Side-chain choices for a minibinder against a Sneathiella twin-arginine translocation signal domain-containing protein

The chemical problem at this site is that acidic, polar and greasy groups sit close together, spread over helices and the loops between them. A binder has to cover the nonpolar parts while finding partners for the polar groups it takes away from water. The target is a twin-arginine translocation signal domain-containing protein from Sneathiella, possibly just one domain of it, and the binder is a 94-residue minibinder.

Target sequence: MDKRTFLKTIAALPAVAIPTAAVAGDNDRLIAAMVAEHARLSDWAGSPDCQTDDDLTAAMEAANNATATLHEIPADSLAGVREKVRWLRRPENFNNGCLGGCDVLTSIFEDVERLG

Starting binder: GALEEVLEELRKNPSDPEALKKLLYKAAQIIRQEGIDEEEFVAFVREALEIVDPELIINGQFEPFRKNLPPELQDVFAKLLEERIEIERARRLQ

Folding the sequences together gives this model.
């Protein structure tokens, strides 16, 4: 059951499509960790705790680096897709170059078609 | 002051969405640390919206700025942004 995922709340999906080939796996956990790190750094950068221009610049660069390769990691299940969507819905990601040509959006489409 | 420096940097990069994002985070940081009265805030926002490429405005690139503002300025900003978007939409329907 190592790479299988369970998508009980999202998955009106047939159980046959999920249990053995699409189980939550290492990629879904990696995607979630990358998205969480990006969120942590971006939220911190916008918070009162971020007090200098140098700290701001460093936090924003680290946030960008945390998800720089997010589009290259195929989701093992809809749980990973959900995390990519969470990333995309953040204000700093949704409203700029992510529309119309965003590699993360493309990778979401590829994941959904593959997982099916 | 510090916000005028942000405006000068925006003038150098009015069409770059990554530069805009960073400068807006910086502007919100300055506003939180130094405070601003509403009239100064309105003036800053109107000038920024005059400088920045309208495509970035319509595409919602200012949304992180709203999120990072003190709560009492978020609705003021939203109103100014909506007014600017309506002006741009009217221009395009000509």
């Amino acid at each position: 059951m190592d790479k299988r995922t369970f998508l009980k709340t999202i998955a009106a999906l047939p159980a046959v499509a999920i249990p053995t080939a699409a189980v939550a796996g290492d990629n879904d956990r990696l995607i979630a960790a990358m998205v969480a790190e990006h969120a942590r750094l971006s939220d911190w950068a916008g918070s009162p705790d971020c007090q200098t221009d140098d700290d701001l610049t460093a936090a924003m660069e680290a946030a960008n680096n945390a998800t720089a390769t997010l589009h290259e990691i195929p989701a093992d299940s809809l749980a990973g897709v959900r995390e990519k969507v969470r990333w995309l819905r953040r204000p700093e990601n949704f409203n700029n170059g992510c529309l119309g040509g965003c590699d993360v959006l493309t990778s979401i489409f590829e994941d959904v078609e593959r997982l099916g | 002051g510090a916000l005028e420096e942000v405006l000068e940097e925006l003038r150098k990069n009015p069409s770059d969405p990554e530069a805009l994002k960073k400068l807006l985070y910086k502007a919100a940081q300055i506003i939180r640390q130094e405070g601003i009265d509403e009239e100064e805030f309105v003036a800053f926002v109107r000038e920024a919206l005059e400088i920045v490429d309208p495509e970035l405005i319509i595409n919602g690139q200012f949304e992180p700025f709203r999120k990072n503002l003190p709560p009492e300025l978020q609705d003021v900003f939203a109103k100014l942004l909506e007014e600017r978007i309506e002006i741009e939409r009217a221009r395009r329907l000509q």

All structures and binding changes here are computed, and none has been checked by experiment. The starting design meets the target mainly through its helices 2 and 5. Every replacement is in the binder, and each mutant is made from, and compared with, the best design so far, which I call the incumbent.

Mutant 1. Under Q61L, predicted binding to the target improves. Q61, in helix 5, hydrogen bonds to the backbone of target N95 and rests against target N96, whereas leucine makes no lasting contact. Elsewhere, binder K21 gains a hydrogen bond to the backbone of target E92, and binder Q29 loses its bond to the backbone of target T52. The benefit may be indirect, since leucine's own contacts don't explain it. Q61L is carried forward.

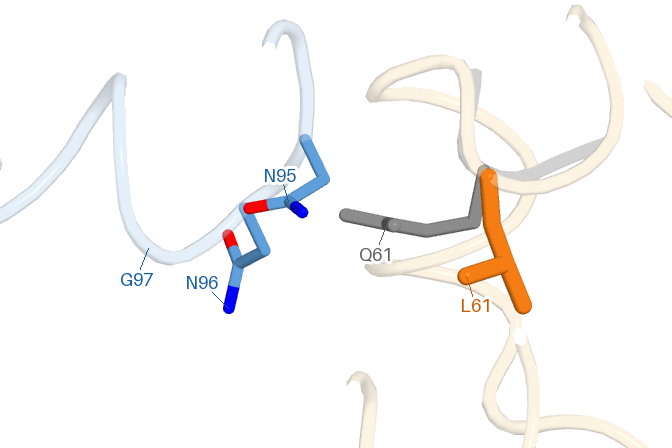
Q61L near target N95, N96 and G97, with the old side chain in gray, the new one in orange and target residues in blue. Dashes in these pictures mark polar contacts in a single prediction; the text follows the consensus of the predictions, so the two can differ.

Mutant 2. The E18Q and G60P variant may well bind far less tightly than the incumbent. Position 18, in helix 2, only grazes target N64 either way, while the loop proline settles against target F94. Some contacts form elsewhere, but binder K21, Y25 and R32 lose their holds on target E92, M60 and G46, respectively. Proline could be distorting the loop, though the pair leaves the cause open.

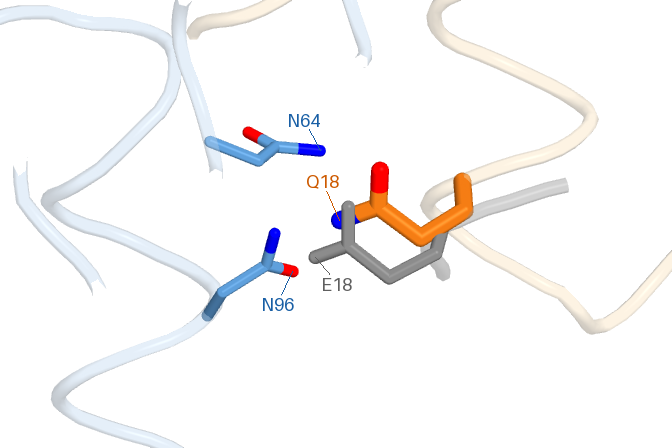
E18Q with target N64 and N96.

Mutant 3. The model suggests that E18L with K26W severely hinders recognition of the target. In the incumbent, K26 on helix 2 lies against target D53 and forms a salt bridge with it. The mutant has no reliable bound arrangement, so I can't describe new contacts. Tryptophan cannot supply that charge pairing, which is a plausible cause, but E18L may contribute.

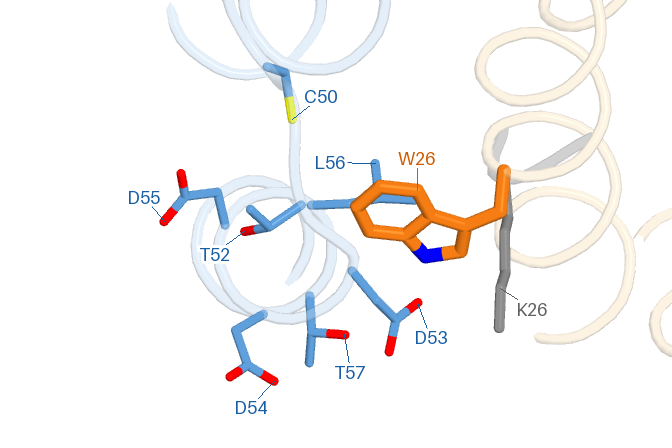
K26W laid onto the earlier design's pose, near target T52, D53, L56 and T57.

Mutant 4. K22Y and Q29R, applied together, yield a binder predicted to be tighter. Both are on helix 2. Tyrosine gives up lysine's hydrogen bond to target T57, keeps the packing on T57 and M60, and extends it to target L56. Arginine trades glutamine's hydrogen bond to the backbone of target C50 for packing on Q51 and T52 and a salt bridge with D53. A ring over greasy residues and a cation beside an acid both make sense, though neither can be credited separately. Both join Q61L in the incumbent.

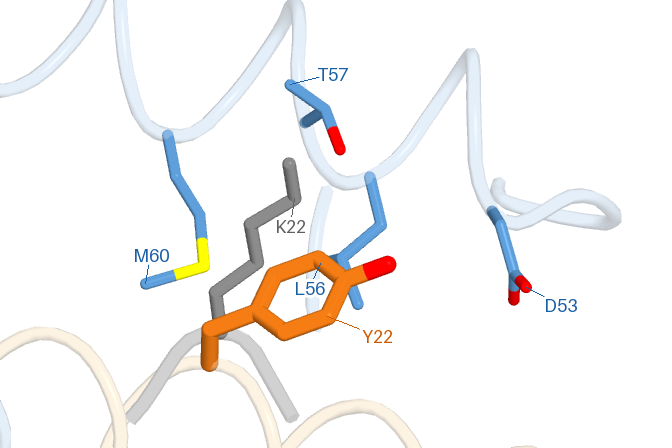
K22Y with target D53, L56, T57 and M60.

Mutant 5. Next is K26Q, and the computed verdict is a large loss. Lysine's salt bridge and packing with target D53 disappear, and glutamine finds no stable partner. The binder shifts on the target, and its E63 leaves target P91. This replacement stands alone, so it shows that position 26 matters even with binder R29 available to D53. Most likely the positive charge helps fix the binder's placement.

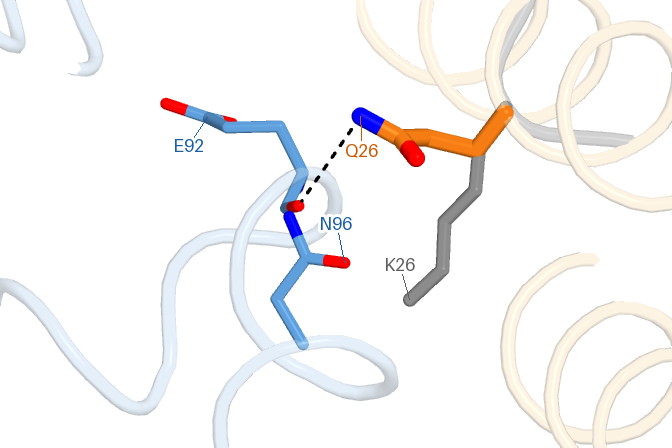
K26Q, with the old binder laid onto the new pose and target E92 and N96 drawn.

Mutant 6. With E55F, predicted binding is about preserved. Neither glutamate nor phenylalanine at this helix 4 position keeps hold of the target, so the added ring apparently has nothing to cover. Binder E63 loses its packing on target P91 at no evident cost. The incumbent stays.

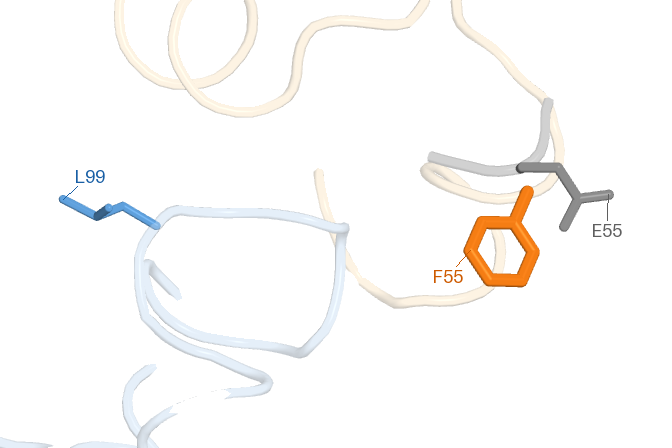
E55F with target L99.

Mutant 7. The variant carrying Y22R and R29L is expected to bind much more weakly than the incumbent. The model can no longer place it with confidence. It gives up the ring lying over target L56, T57 and M60, along with the arginine paired with target D53. Putting charge by the greasy patch and grease by the acid looks like a mismatch, though either change might dominate.

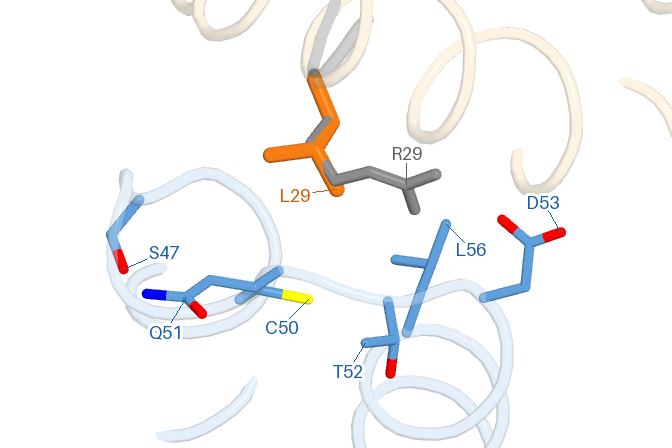
R29L laid onto the earlier design's pose, near target Q51, T52 and D53.

Mutant 8. For E63Y, the model suggests poorer recognition of the target. Glutamate, in helix 5, sits against target P91, and tyrosine only brushes it. Aromatic rings often stack well on proline, but this one doesn't. Mutant 6 loses the same contact harmlessly, so the cause may instead be the added bulk or the missing negative charge.

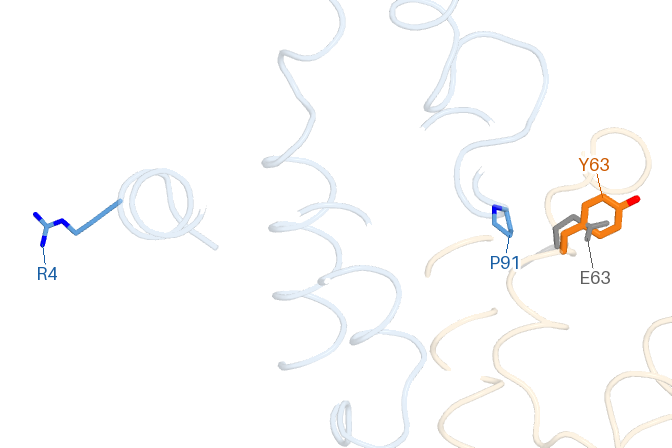
E63Y with target R4 and P91.

Mutant 9. N59R yields a binder predicted to be roughly equivalent to the incumbent. At the edge of the interface in helix 4, asparagine and arginine alike make only glancing contact with target F94 and N95. The new charge finds no partner, and the replacement is not kept.

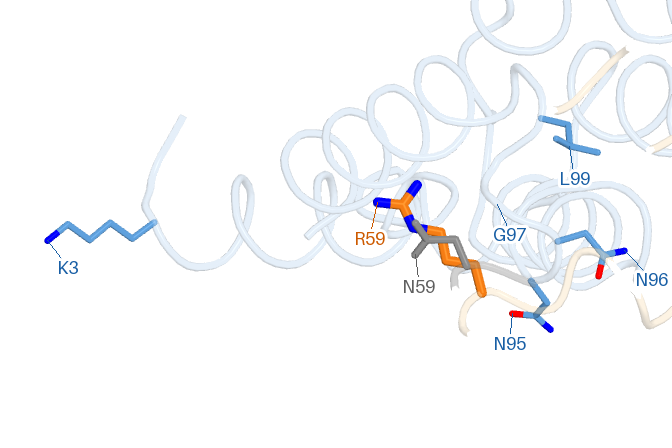
N59R near target N95, N96, G97 and L99.

Mutant 10. For Y25D with R29I, the computed verdict is a heavy loss. Y25, on helix 2, normally covers target A45, G46, L56 and M60. Aspartate is short and costly to strip of water, so it should suit that surface poorly, while isoleucine cannot replace the salt bridge to target D53. No trustworthy complex emerges, and the blame can't be divided.

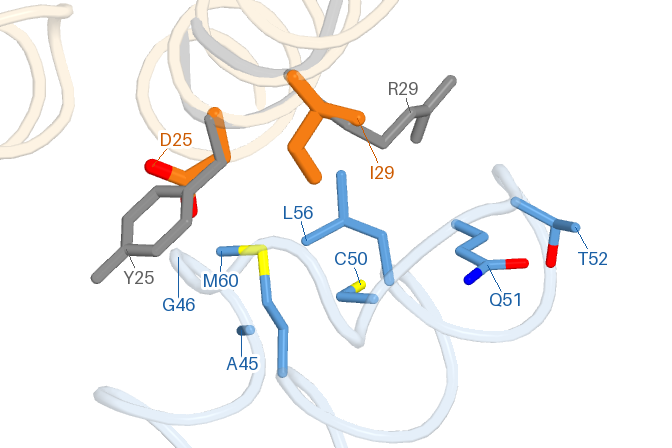
Y25D and R29I laid onto the earlier design's pose, near target A45, G46, Q51, T52, L56 and M60.

Mutant 11. Under I58V and N59D, modelled binding is impaired. In helix 4, position 58 has no persistent target contact before or after, and aspartate loses asparagine's faint touch on target F94 and N95. Farther away, binder K67 loses its salt bridge with target D43, although it also escapes the like charge of target R90. A small repositioning could be responsible, but the local contacts explain little.

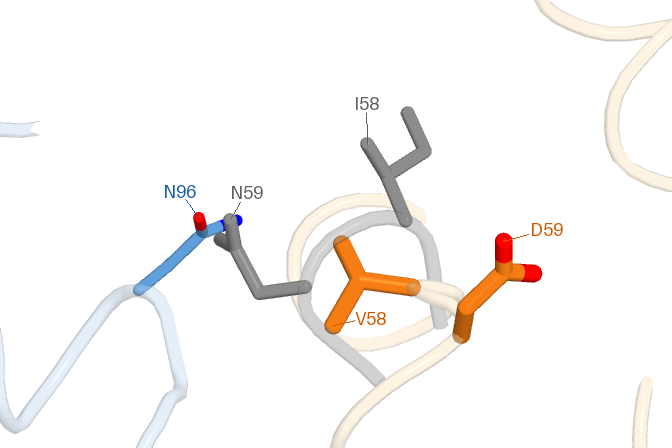
N59D and I58V, with the old binder laid onto the new pose and target N96 drawn.

Mutant 12. The Y25K and L56M variant may well bind about as tightly as the incumbent. Lysine still packs on target A45, G46 and L56, presumably through its methylene groups, but not on target M60. The binder's new M56, in helix 4, rests on target N95. Binder P17 and R32 gain packing, while helix 5 loses contacts with target P91, E92 and D43. Gains and losses may cancel, so this doesn't show that Y25K is harmless alone. Neither replacement is kept.

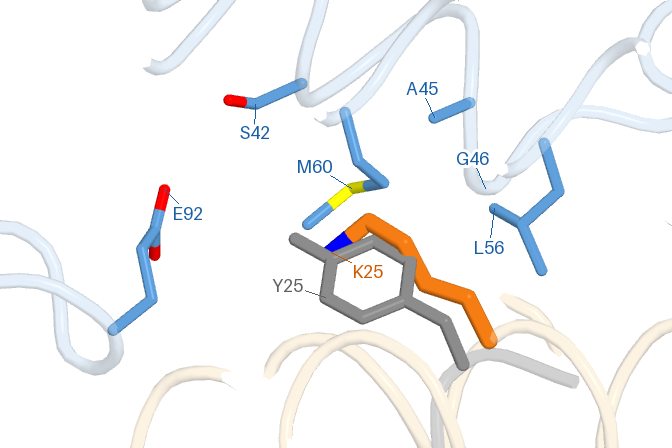
Y25K with target A45, G46, L56 and M60.

Mutant 13. According to the model, R32Q hinders recognition of the target. Arginine reaches from helix 2 to hydrogen bond with the backbone of target G46 and S47, while the shorter glutamine scarcely meets G46. New packing of binder N59 on target C98 doesn't make up for it. I infer that this stretch of backbone needs arginine's reach and hydrogen bond donors.

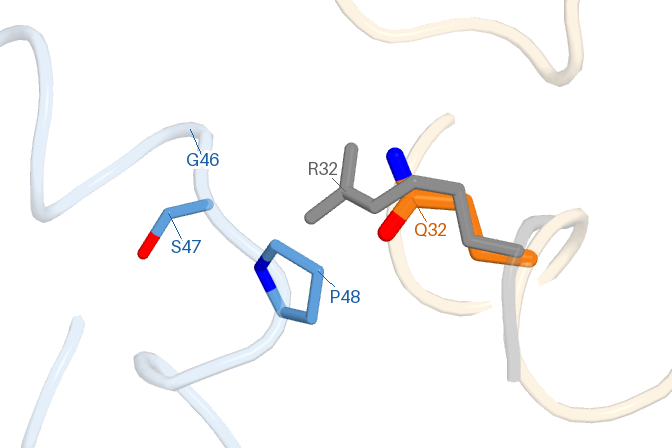
R32Q with target G46, S47 and P48.

Mutant 14. Y25R and E55M together yield a binder predicted to be looser. Arginine keeps tyrosine's packing partners and adds a hydrogen bond to the backbone of target S42, but brings its charge close to target R90. Methionine stays clear of the target. Despite some new contacts elsewhere, binder Y22 comes off target M60, and helix 5 loses packing on target P91 and E92. Repulsion from R90, not seen with lysine at 25, is a reasonable suspect, but Y25R is never tested alone.

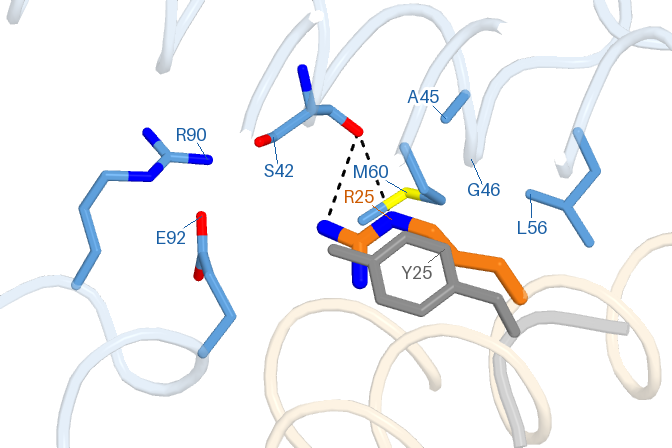
Y25R with target S42, A45, G46, L56, M60 and R90.

Mutant 15. K21R with K26M gets a computed verdict of a large loss. K21, on helix 2, lies on target M60 and hydrogen bonds to the backbone of target E92. What arginine would do there is unknown, because the mutant has no convincing pose. Methionine resembles lysine in shape but lacks the charge for target D53, which fits the earlier results at 26 without clearing K21R.

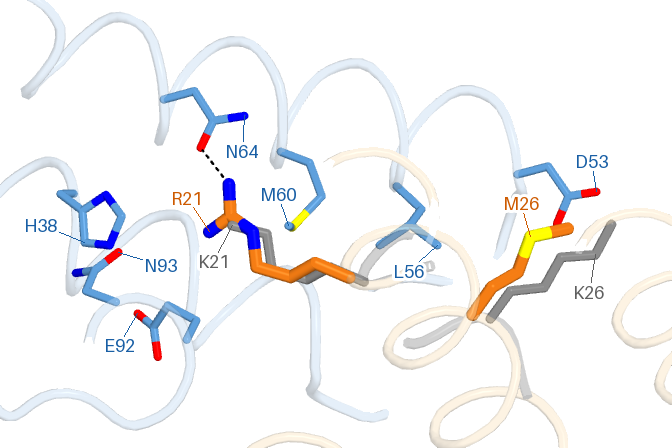
K21R and K26M near target D53, L56, M60 and E92.

Mutant 16. Binding under E63D is predicted to be essentially preserved. Aspartate packs on target P91 as glutamate does. Set beside E63Y, this suggests that either acid fits here better than a large ring. The incumbent keeps its glutamate.

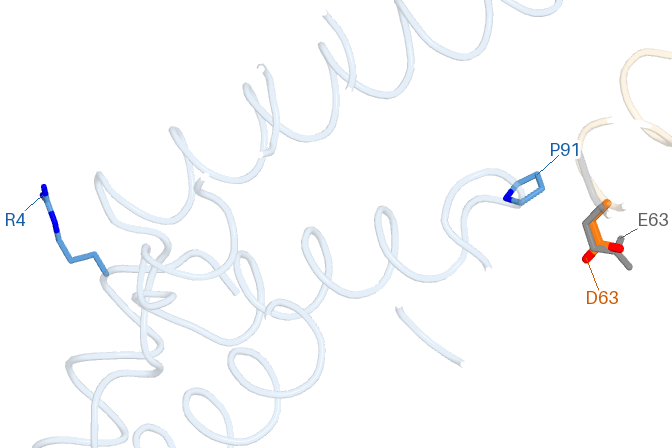
E63D with target R4 and P91.

Mutant 17. The R29N and N59Y variant may well bind far more weakly than the incumbent. Asparagine hydrogen bonds to the backbone of target A45, but the packing on target Q51 and T52 and the salt bridge with D53 are gone. Tyrosine packs on target C98 and L99, and binder R32 and Q33 also gain contacts. These additions apparently can't replace R29, though the tyrosine could itself be harmful.

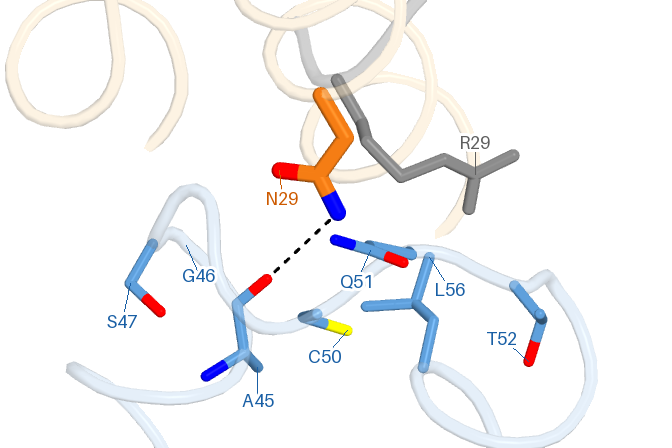
R29N with target A45, Q51 and T52.

Mutant 18. The model suggests that E18R with G60D strongly hinders recognition of the target. In this incumbent, E18 hydrogen bonds to target N64, and arginine loses that contact. Loop position 60 just skims target P91 either way. Binder Y22 also slips off target T57, and binder Y25 off target M60. Either the charge reversal or the loss of a flexible glycine could be unsettling helix 2.

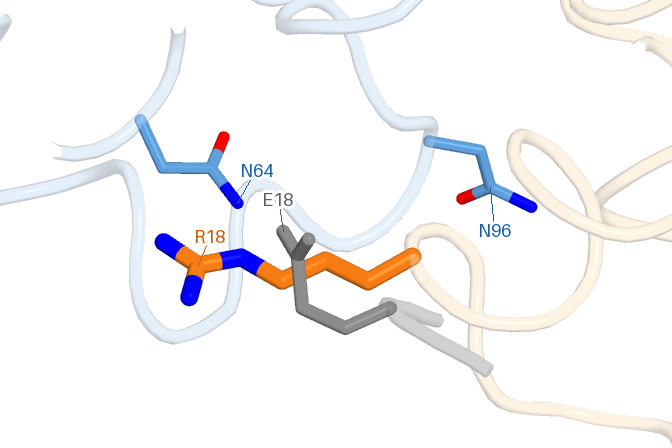
E18R with target N64 and N96.

The best design overall is mutant 4, carrying K22Y, Q29R and Q61L. It is predicted to bind far better than the start, and its interface is modelled with confidence.

Final binder: GALEEVLEELRKNPSDPEALKYLLYKAARIIRQEGIDEEEFVAFVREALEIVDPELIINGLFEPFRKNLPPELQDVFAKLLEERIEIERARRLQ

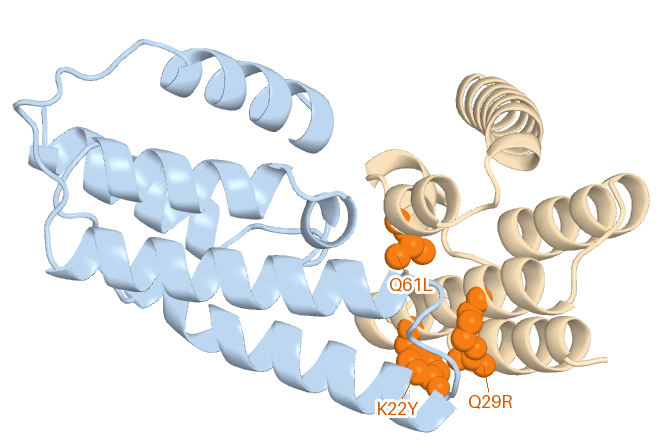
The whole final complex, with the target in pale blue, the binder in pale orange and the side chains that differ from the start as orange spheres.

What the predictions favor is a helix 2 that matches each part of this site. Target D53 wants positive partners, with lysine at binder position 26 best supported and arginine at 29 alongside it. The patch around target L56 and M60 suits tyrosines at binder 22 and 25, though lysine at 25 is tolerated together with L56M. The backbone of target G46 and S47 calls for a long donor, arginine, at binder 32, and binder K21 links target M60 with the backbone of E92. On helix 5, the predictions favor leucine over glutamine at 61 and an acid at 63, while K67 pairs with target D43.

They argue against neutral residues at binder 26, glutamine at 32 and tyrosine at 63. On evidence from paired replacements only, also avoid removing R29, putting aspartate or arginine at 25, or changing E18 and G60. Phenylalanine at 55 and arginine at 59, both on the margin of the interface, bring no predicted benefit.